Reading a Binder Against the Trp-Cys-Pro-Pro-Cys Site of a Thioredoxin-Like Protein

A tryptophan gives this site its character: a broad aromatic side chain beside the Cys-Pro-Pro-Cys motif typical of thioredoxin-like proteins. The target is a thioredoxin domain-containing protein from Gammaproteobacteria, and the sequence may be one domain of it.

Target sequence: MTITRKGYGVIFGFLLLLFCHMGNAGWLEAVNPPTLTAKIELNDLNKVQHNLSEAKGKVVLINFWASWCPPCIEEMPSLIRLVEHMKTDDLQVLAVNVNENRNRVARIASKLGFNFPVLLDATKSVTKDWRITVYPSSFLIDKQGFLRFKAIGPVEWDSEESIAQVKQLLSEAYP

The binder is a minibinder of 77 residues. Its starting sequence is the first template, the design on which replacements are tried.

Starting binder sequence: SEDEENKRELKKHLRAIASLRRQIKDIEESGEVEKAKRLNKMIREFFKNYKNSKDPEKTKLAKAKEAYRAIVKGLAD

Predicted complex (target, then binder):
């Protein structure tokens, strides 16, 4: 018998994560049928305007977050690692900050090392149009502009499952 | 160690559950007062039971995960 007490500890911890990995309470759920999204037209931290309708041909990951939201902050390293892993211009991540001060948001984004645009929803109008009631909430939009996956709560973005779902959308033709 | 990992994960879930109060306030202000009352009650009951619990850390963690998921589902419904 070569399965050791070390093996049991690892297996137990791994099974707990698989069985109850939803301690962060989020996963990417397929949206069937794919649906149209509400619009996004927001400025980023550098006052550059982003318009979701102009992202056709790219897979778009929309992430709604706030600095007072611990699960939002805790998921960001994995989202940063996802972007680093994919290394493609065909993936556009947009982190929509919900109604917070620009300078505060900029400091946090810098400190955490965000490698994607941070959009400022200063009036909460986009957040309301998207009917966001849970932070974080995330949305994967295909190259044609259809919502394909969503998550309510944090995601481990650099997990094999998350990477596979993003790669699935990236592999699809456009037009 | 497993015990240290469970303690760290438990702290994360307690913070996450507490932060849901702010999210519930948003839906209350949007007019969903009865939903907000129900969800706030779920948080109060969780922390009351947690404070009085003699459960092992592993069981406390499982209950915290369950509570977080239930309240998040209620927010999303």
């Amino acid at each position: 018998m070569t399965i050791t007490r070390k093996g049991y500890g690892v297996i137990f911890g791994f099974l707990l994560l698989l069985f109850c990995h939803m301690g962060n309470a989020g996963w990417l759920e397929a949206v069937n049928p794919p649906t149209l999204t509400a619009k996004i037209e927001l400025n980023d931290l550098n006052k550059v305007q982003h318009n979701l309708s102009e992202a056709k041909g790219k897979v778009v990951l929309i992430n709604f977050w706030a600095s007072w939201c611990p699960p939002c902050i805790e998921e960001m390293p994995s989202l940063i690692r996802l972007v680093e892993h994919m290394k493609t211009d065909d993936l556009q991540v947009l982190a929509v900050n919900v109604n917070e001060n620009r300078n505060r948001v900029a400091r946090i984004a810098s400190k955490l090392g965000f490698n994607f645009p941070v959009l400022l929803d200063a009036t909460k109008s986009v957040t309301k149009d998207w009917r966001i009631t849970v932070y974080p909430s995330s949305f994967l939009i295909d190259k044609q502009g259809f919502l394909r996956f969503k998550a309510i709560g944090p995601v481990e973005w650099d997990s094999e499952e998350s990477i596979a779902q993003v790669k699935q959308l990236l592999s699809e033709a456009y037009p | 160690s497993e015990d240290e990992e469970n303690k760290r994960e438990l702290k994360k879930h307690l913070r996450a559950i507490a932060s849901l109060r702010r999210q519930i306030k948003d839906i209350e202000e949007s007019g969903e007062v009865e939903k907000a009352k129900r969800l706030n009650k779920m948080i109060r009951e969780f922390f009351k039971n947690y404070k009085n619990s003699k459960d092992p850390e592993k069981t406390k963690l499982a209950k915290a995960k369950e509570a977080y998921r239930a309240i998040v589902k209620g927010l999303a419904d």

The tryptophan is the target's Trp68. Around it lie the target's Pro70, Pro71 and Glu74 on one side, and Lys124, Thr133, Val134, Tyr135, Ile152 and Pro154 on the other. In the starting model, binder helices 1 and 3 cover this surface. Arg22 and Gln23 of the binder lie against Trp68, while Arg15 forms a salt bridge with Glu74 and Asp26 forms one with Lys124.

All structures and outcomes here are computed by a structure prediction model; no experiment has confirmed any of them. A replacement joins the template only when the prediction improves.

1. Trial 1 pairs Lys12Leu in helix 1 with Ala76Ile in helix 3. Can you tell me whether predicted binding to the target gets worse or better with this double variant?
Result: Worse, most likely, and by a wide margin; the template stays as it is. In the template, Lys12 rests against the target's Glu74 and Ala76 against Ile152. The variant's interface is not modelled with confidence, so its new contacts cannot be read. Losing a positive charge near Glu74 may contribute, but the pair hides each replacement's share.

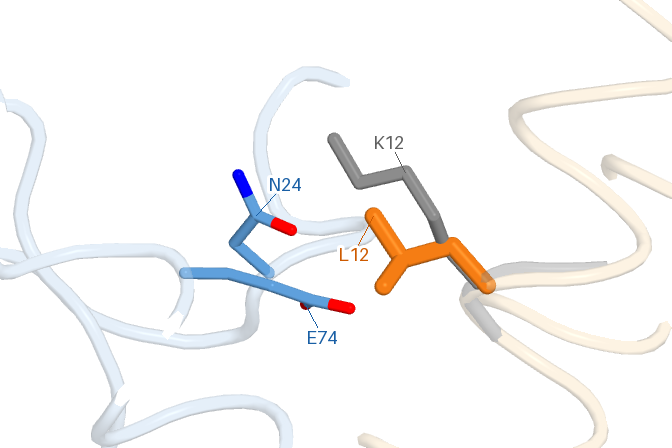
Close-up of Lys12Leu laid onto the earlier design's pose, with the old side chain in gray, the new one in orange and the target's Asn24 and Glu74 in blue. Each close-up shows one of several predicted models, with close polar atoms joined by dashes; a bond that most other predictions lack is treated as absent in the text.

2. Trial 2 combines Glu66Ala and Val72Ile, both in helix 3. Should I expect the pair to leave predicted binding intact, or to change it?
Result: Change it, for the better, according to the model; both replacements enter the template. Position 66 has no steady target contact before or after. At position 72, valine touches the target's Val134, and isoleucine touches both Val134 and Ile152. The larger nonpolar side chain probably suits this nonpolar patch, although the trial does not separate the two replacements.

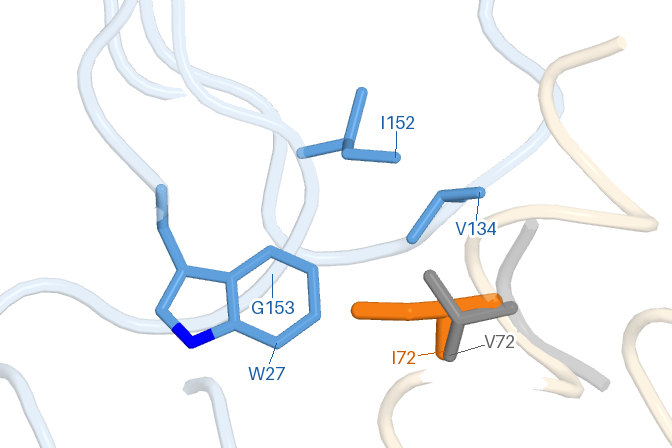
Close-up of Val72Ile with the target's Trp27, Val134, Ile152 and Gly153.

3. Trial 3 makes one replacement, Gln23Met, in helix 1. Please excuse the basic question, but what does it do to predicted affinity for the target?
Result: It raises it, and methionine joins the template. Gln23 lies against the target's Trp68 and Tyr135, and its side chain hydrogen-bonds to the backbone of Tyr135. Met23 gives up that bond, keeps both aromatic neighbors and adds contact with Val134. A plausible reading is that nonpolar contact is worth more here than the single hydrogen bond.

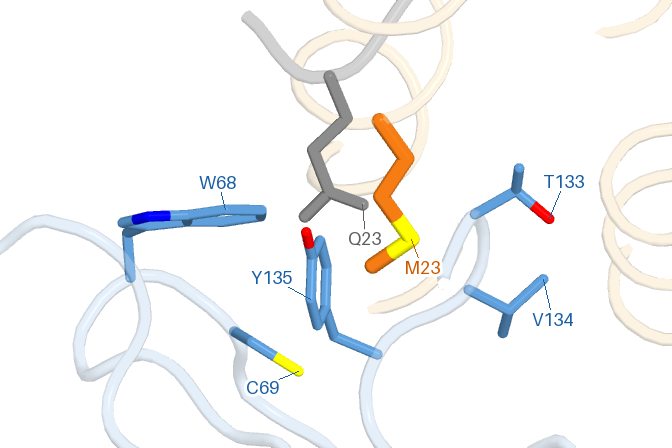
Close-up of Gln23Met with the target's Trp68, Cys69, Thr133, Val134 and Tyr135.

4. Trial 4 joins Arg22Gln in helix 1 to Lys65Val in helix 3. In the computational model, does this tighten or loosen the complex with the target?
Result: It loosens the modelled complex greatly, so the template is kept. Yet the contacts hardly change: residue 22 lies against the target's Trp68 either way, and Val65 gains only a marginal touch on Gly23 where Lys65 had no steady contact. These contacts do not explain so large a drop. Both replacements remove a positive charge, which may matter, but their effects cannot be told apart.

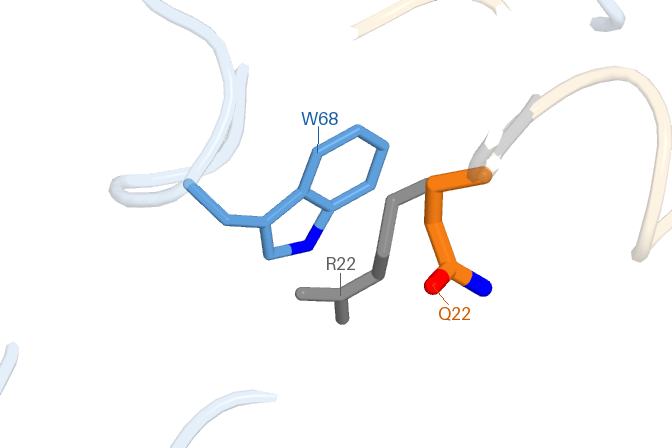
Close-up of Arg22Gln with the target's Trp68.

5. Trial 5 tests Glu9Ser, near the start of helix 1. Does predicted binding to the target get worse or better with this variant?
Result: Most likely neither; the prediction is about the same, and the template keeps Glu9. Neither the glutamate nor the serine holds a steady contact with the target. That probably explains the indifference: a charge is exchanged for a small polar group where the target is not engaged.

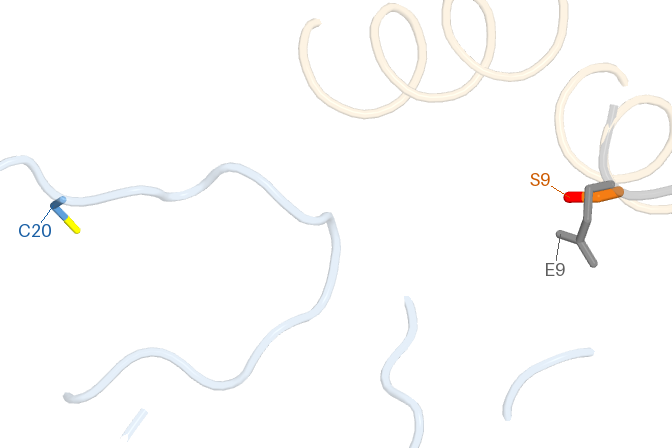
Close-up of Glu9Ser with the target's Cys20.

6. Trial 6 places two aromatic residues in helix 1, Arg15Tyr and Met23Phe. Should I expect them to leave predicted binding intact, or to change it?
Result: Change it, for the worse, and by a large step in the model; neither is carried forward. In the template, Arg15 touches the target's Pro70 and forms a salt bridge with Glu74, while Met23 lies against Trp68, Val134 and Tyr135. The variant's own contacts are too uncertain to interpret. Tyrosine cannot supply arginine's positive charge opposite Glu74, a likely cost, but the part played by phenylalanine remains unknown.

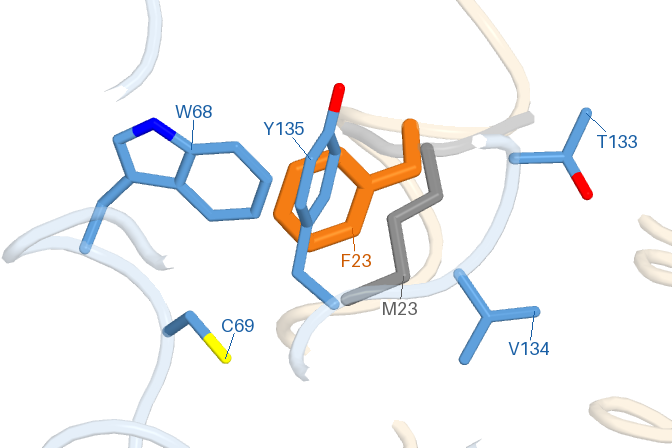
Close-up of Met23Phe laid onto the earlier design's pose, with the target's Trp68, Cys69, Thr133, Val134 and Tyr135.

7. Trial 7 brings together Asp26Glu in helix 1 and Ile43Val in helix 2. What do they do to predicted affinity for the target?
Result: They raise it, and both join the template. Asp26 forms a salt bridge with the target's Lys124. Glu26 keeps that bridge and adds a hydrogen bond to Tyr135 as well as packing against it. Position 43 has no steady target contact in either form. Glutamate's longer side chain, with the same negative charge, probably helps, though Ile43Val is not tested apart from it.

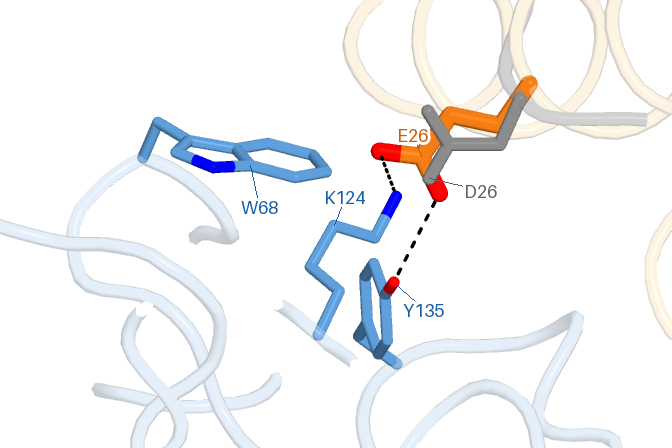
Close-up of Asp26Glu with the target's Trp68, Lys124 and Tyr135.

8. Trial 8 changes two charged residues of helix 1, through Lys12Gln and Glu26Leu. In the computational model, does this tighten or loosen the complex with the target?
Result: It loosens the modelled complex by a wide margin, and the template stands. Before the change, Lys12 lies against the target's Glu74, and Glu26 holds Lys124 and Tyr135. Afterward, neither residue is placed reliably. Both replacements discard a charge that faces an opposite charge on the target, which may be the cost; how it divides between them is unclear.

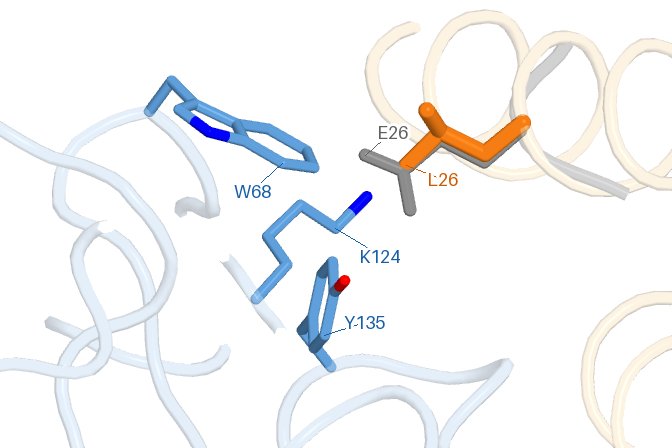
Close-up of Glu26Leu laid onto the earlier design's pose, with the target's Trp68, Lys124 and Tyr135.

9. Trial 9 makes a single replacement, Glu26Lys. Does predicted binding to the target get worse or better?
Result: Worse, most likely, and far worse; Glu26 remains in the template. That glutamate forms a salt bridge with the target's Lys124 and also engages Tyr135. The model gives no dependable position for Lys26. Because nothing else changes, the predicted loss belongs to this replacement, and the likely reason is that a positive charge now faces another positive charge.

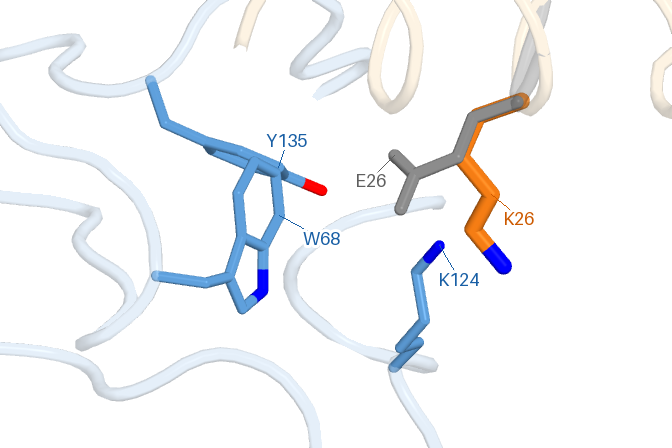
Close-up of Glu26Lys laid onto the earlier design's pose, with the target's Trp68, Lys124 and Tyr135.

10. Trial 10 trims a side chain in helix 3 with Leu75Val. Should I expect predicted binding to stay intact, or to change?
Result: Change, for the worse, with a large predicted loss; leucine is retained. The backbone of residue 75 hydrogen-bonds to the target's Thr133 in both versions, and contact with Val134 also survives. Val75 even touches Thr133, but the binder's Ile27 loses its own contact there. The smaller nonpolar side chain may fill the site less well, although these modest shifts only partly account for the drop.

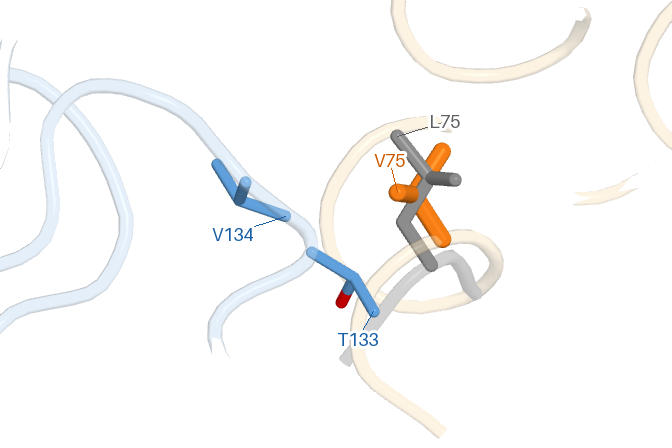
Close-up of Leu75Val with the target's Thr133 and Val134.

11. Trial 11 sets Lys12Tyr beside Glu26Lys, both in helix 1. What does this pair do to predicted affinity for the target?
Result: It reduces it severely, and the template is unchanged. Lys12 lies against the target's Glu74 and Glu26 pairs with Lys124, but the variant's replacements have no trustworthy placement. Glu26Lys alone already brings a large predicted loss, probably through like charges meeting at Lys124. Lys12Tyr evidently does not rescue it, and its own effect cannot be judged.

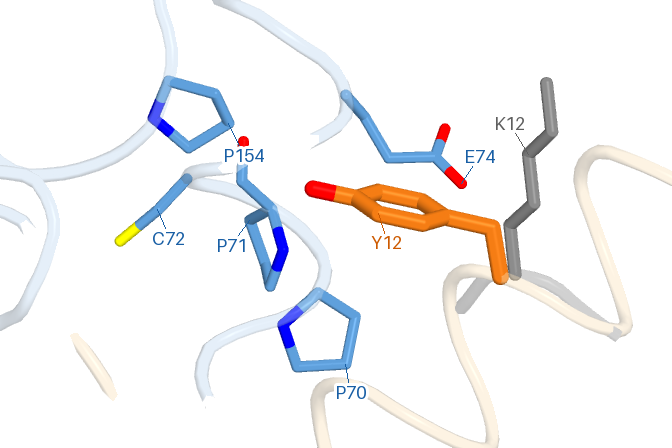
Close-up of Lys12Tyr laid onto the earlier design's pose, with the target's Pro70, Pro71, Cys72, Glu74 and Pro154.

12. Trial 12 tries Met23Gln in helix 1 with Ile72Leu in helix 3. In the computational model, does the complex with the target tighten or loosen?
Result: It loosens, a plain predicted loss, and the template keeps Met23 and Ile72. Gln23 regains the hydrogen bond to the backbone of the target's Tyr135 but loses Val134. Leu72 keeps Trp27 and also loses Val134, as does the binder's Leu75. Arg69 gains a hydrogen bond to the backbone of Ala25. Reduced nonpolar contact at Val134 may outweigh the added polar bonds, but the two replacements are not separated.

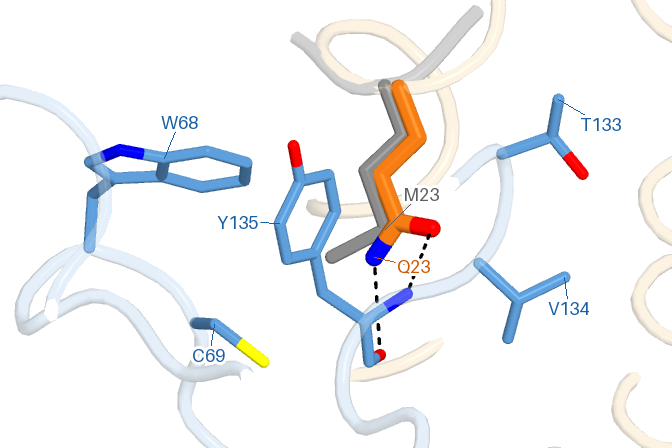
Close-up of Met23Gln with the target's Trp68, Cys69, Thr133, Val134 and Tyr135.

13. Trial 13 reverses a charge in helix 1 with Arg22Glu. Does predicted binding to the target get worse or better with this variant?
Result: Worse, most likely, by a wide margin; Arg22 stays. Residue 22 still lies against the target's Trp68, so the loss shows elsewhere: the binder's Glu26 loses its hydrogen bond to Tyr135, Tyr68 its contact with Pro71, and Ala76 its contact with Ile152. A positive charge at position 22 seems to be favored, although the contacts do not show why.

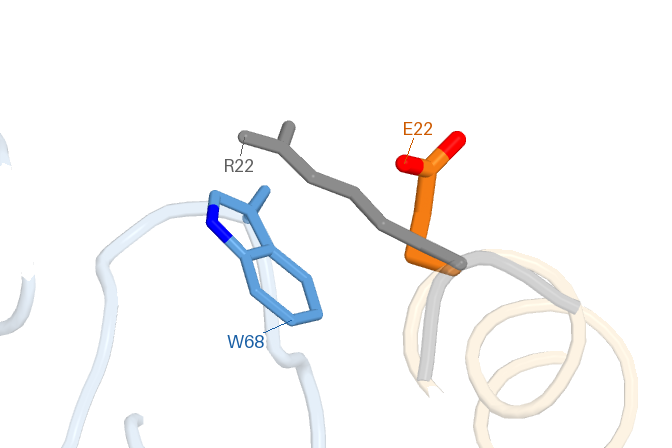
Close-up of Arg22Glu with the target's Trp68.

14. Trial 14 introduces two asparagines, Ser19Asn in helix 1 and Leu75Asn in helix 3. Should I expect them to leave predicted binding intact, or to change it?
Result: Change it, for the worse, and far worse in the model; neither is adopted. Ser19 touches the target's Pro70. Leu75 touches Val134, and its backbone hydrogen-bonds to Thr133. The variant's contacts are not resolved with confidence. A polar side chain in place of leucine beside Val134 is a likely burden, while the effect of Ser19Asn stays open.

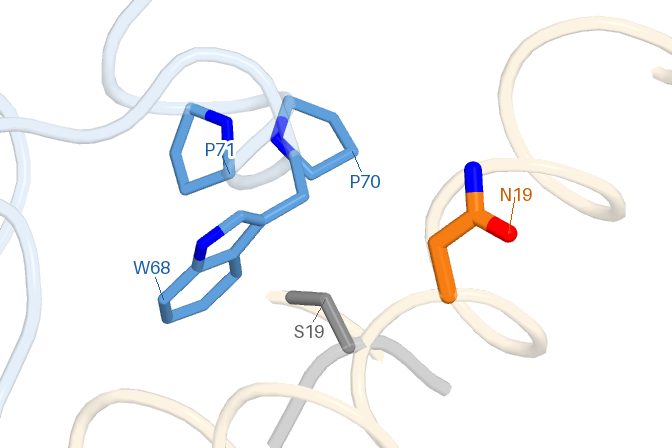
Close-up of Ser19Asn with the target's Trp68, Pro70 and Pro71.

15. Trial 15 unites Lys12Arg in helix 1 with Tyr68Leu in helix 3. What does this do to predicted affinity for the target?
Result: It reduces it greatly, and the template is kept. Arg12 still lies against the target's Glu74, as Lys12 does. Tyr68 touches Pro71 and Pro154, whereas Leu68 holds no steady target contact, and the binder's Ala76 loses Ile152. Losing the aromatic ring beside the prolines probably matters, though the pairing leaves some doubt.

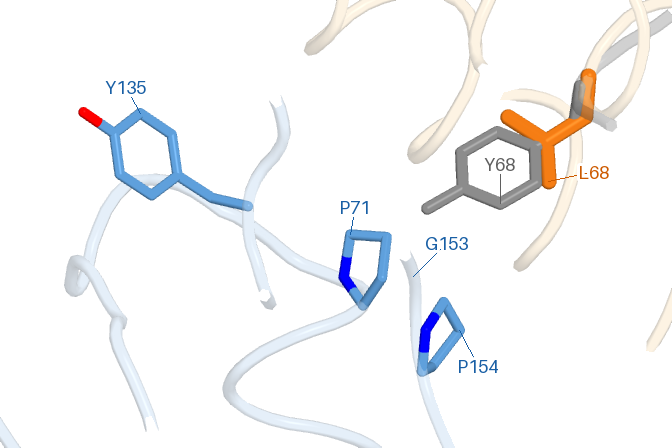
Close-up of Tyr68Leu with the target's Pro71, Tyr135, Gly153 and Pro154.

The overall best is therefore the template formed in trial 7. It carries Gln23Met, Asp26Glu, Ile43Val, Glu66Ala and Val72Ile, and it is predicted to bind far better than the starting design.

Best binder sequence: SEDEENKRELKKHLRAIASLRRMIKEIEESGEVEKAKRLNKMVREFFKNYKNSKDPEKTKLAKAKAAYRAIIKGLAD

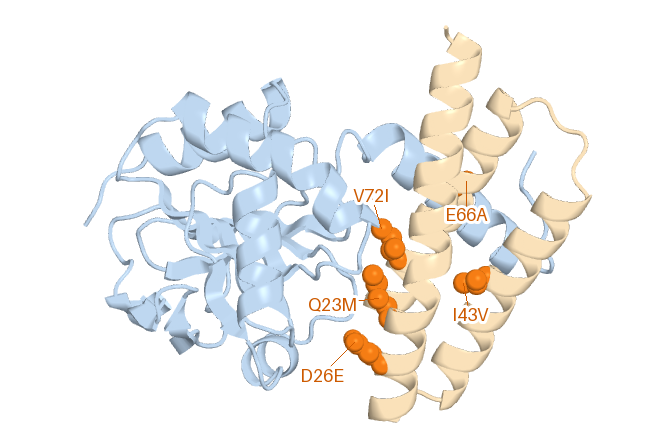
The whole final complex, with the target in pale blue, the binder in pale orange and the side chains that differ from the start shown as orange spheres.

What does this target want from a binder? The predictions favor a nonpolar center with matched charges around it. Position 23 favors methionine against the target's Trp68, Val134 and Tyr135. Glutamine is predicted to be weaker there, and phenylalanine is untested on its own. Position 72 appears to favor isoleucine near Trp27 and Val134, though every trial there includes a second replacement. Position 75 favors leucine: valine alone brings a large predicted loss, and asparagine fares badly in a pair.

Position 26 calls for a negative charge facing Lys124, with glutamate apparently preferable to aspartate; lysine is the clearest choice to avoid. Position 22 favors arginine beside Trp68, and glutamate is to be avoided. Arg15 and Lys12 both suit the neighborhood of Glu74, but their replacements are tested only in pairs, so advice there is tentative. The same caution applies to keeping Tyr68 beside Pro71 and Pro154, and to keeping Ser19 and Ala76 small. Position 9, which has no steady target contact, appears to tolerate change.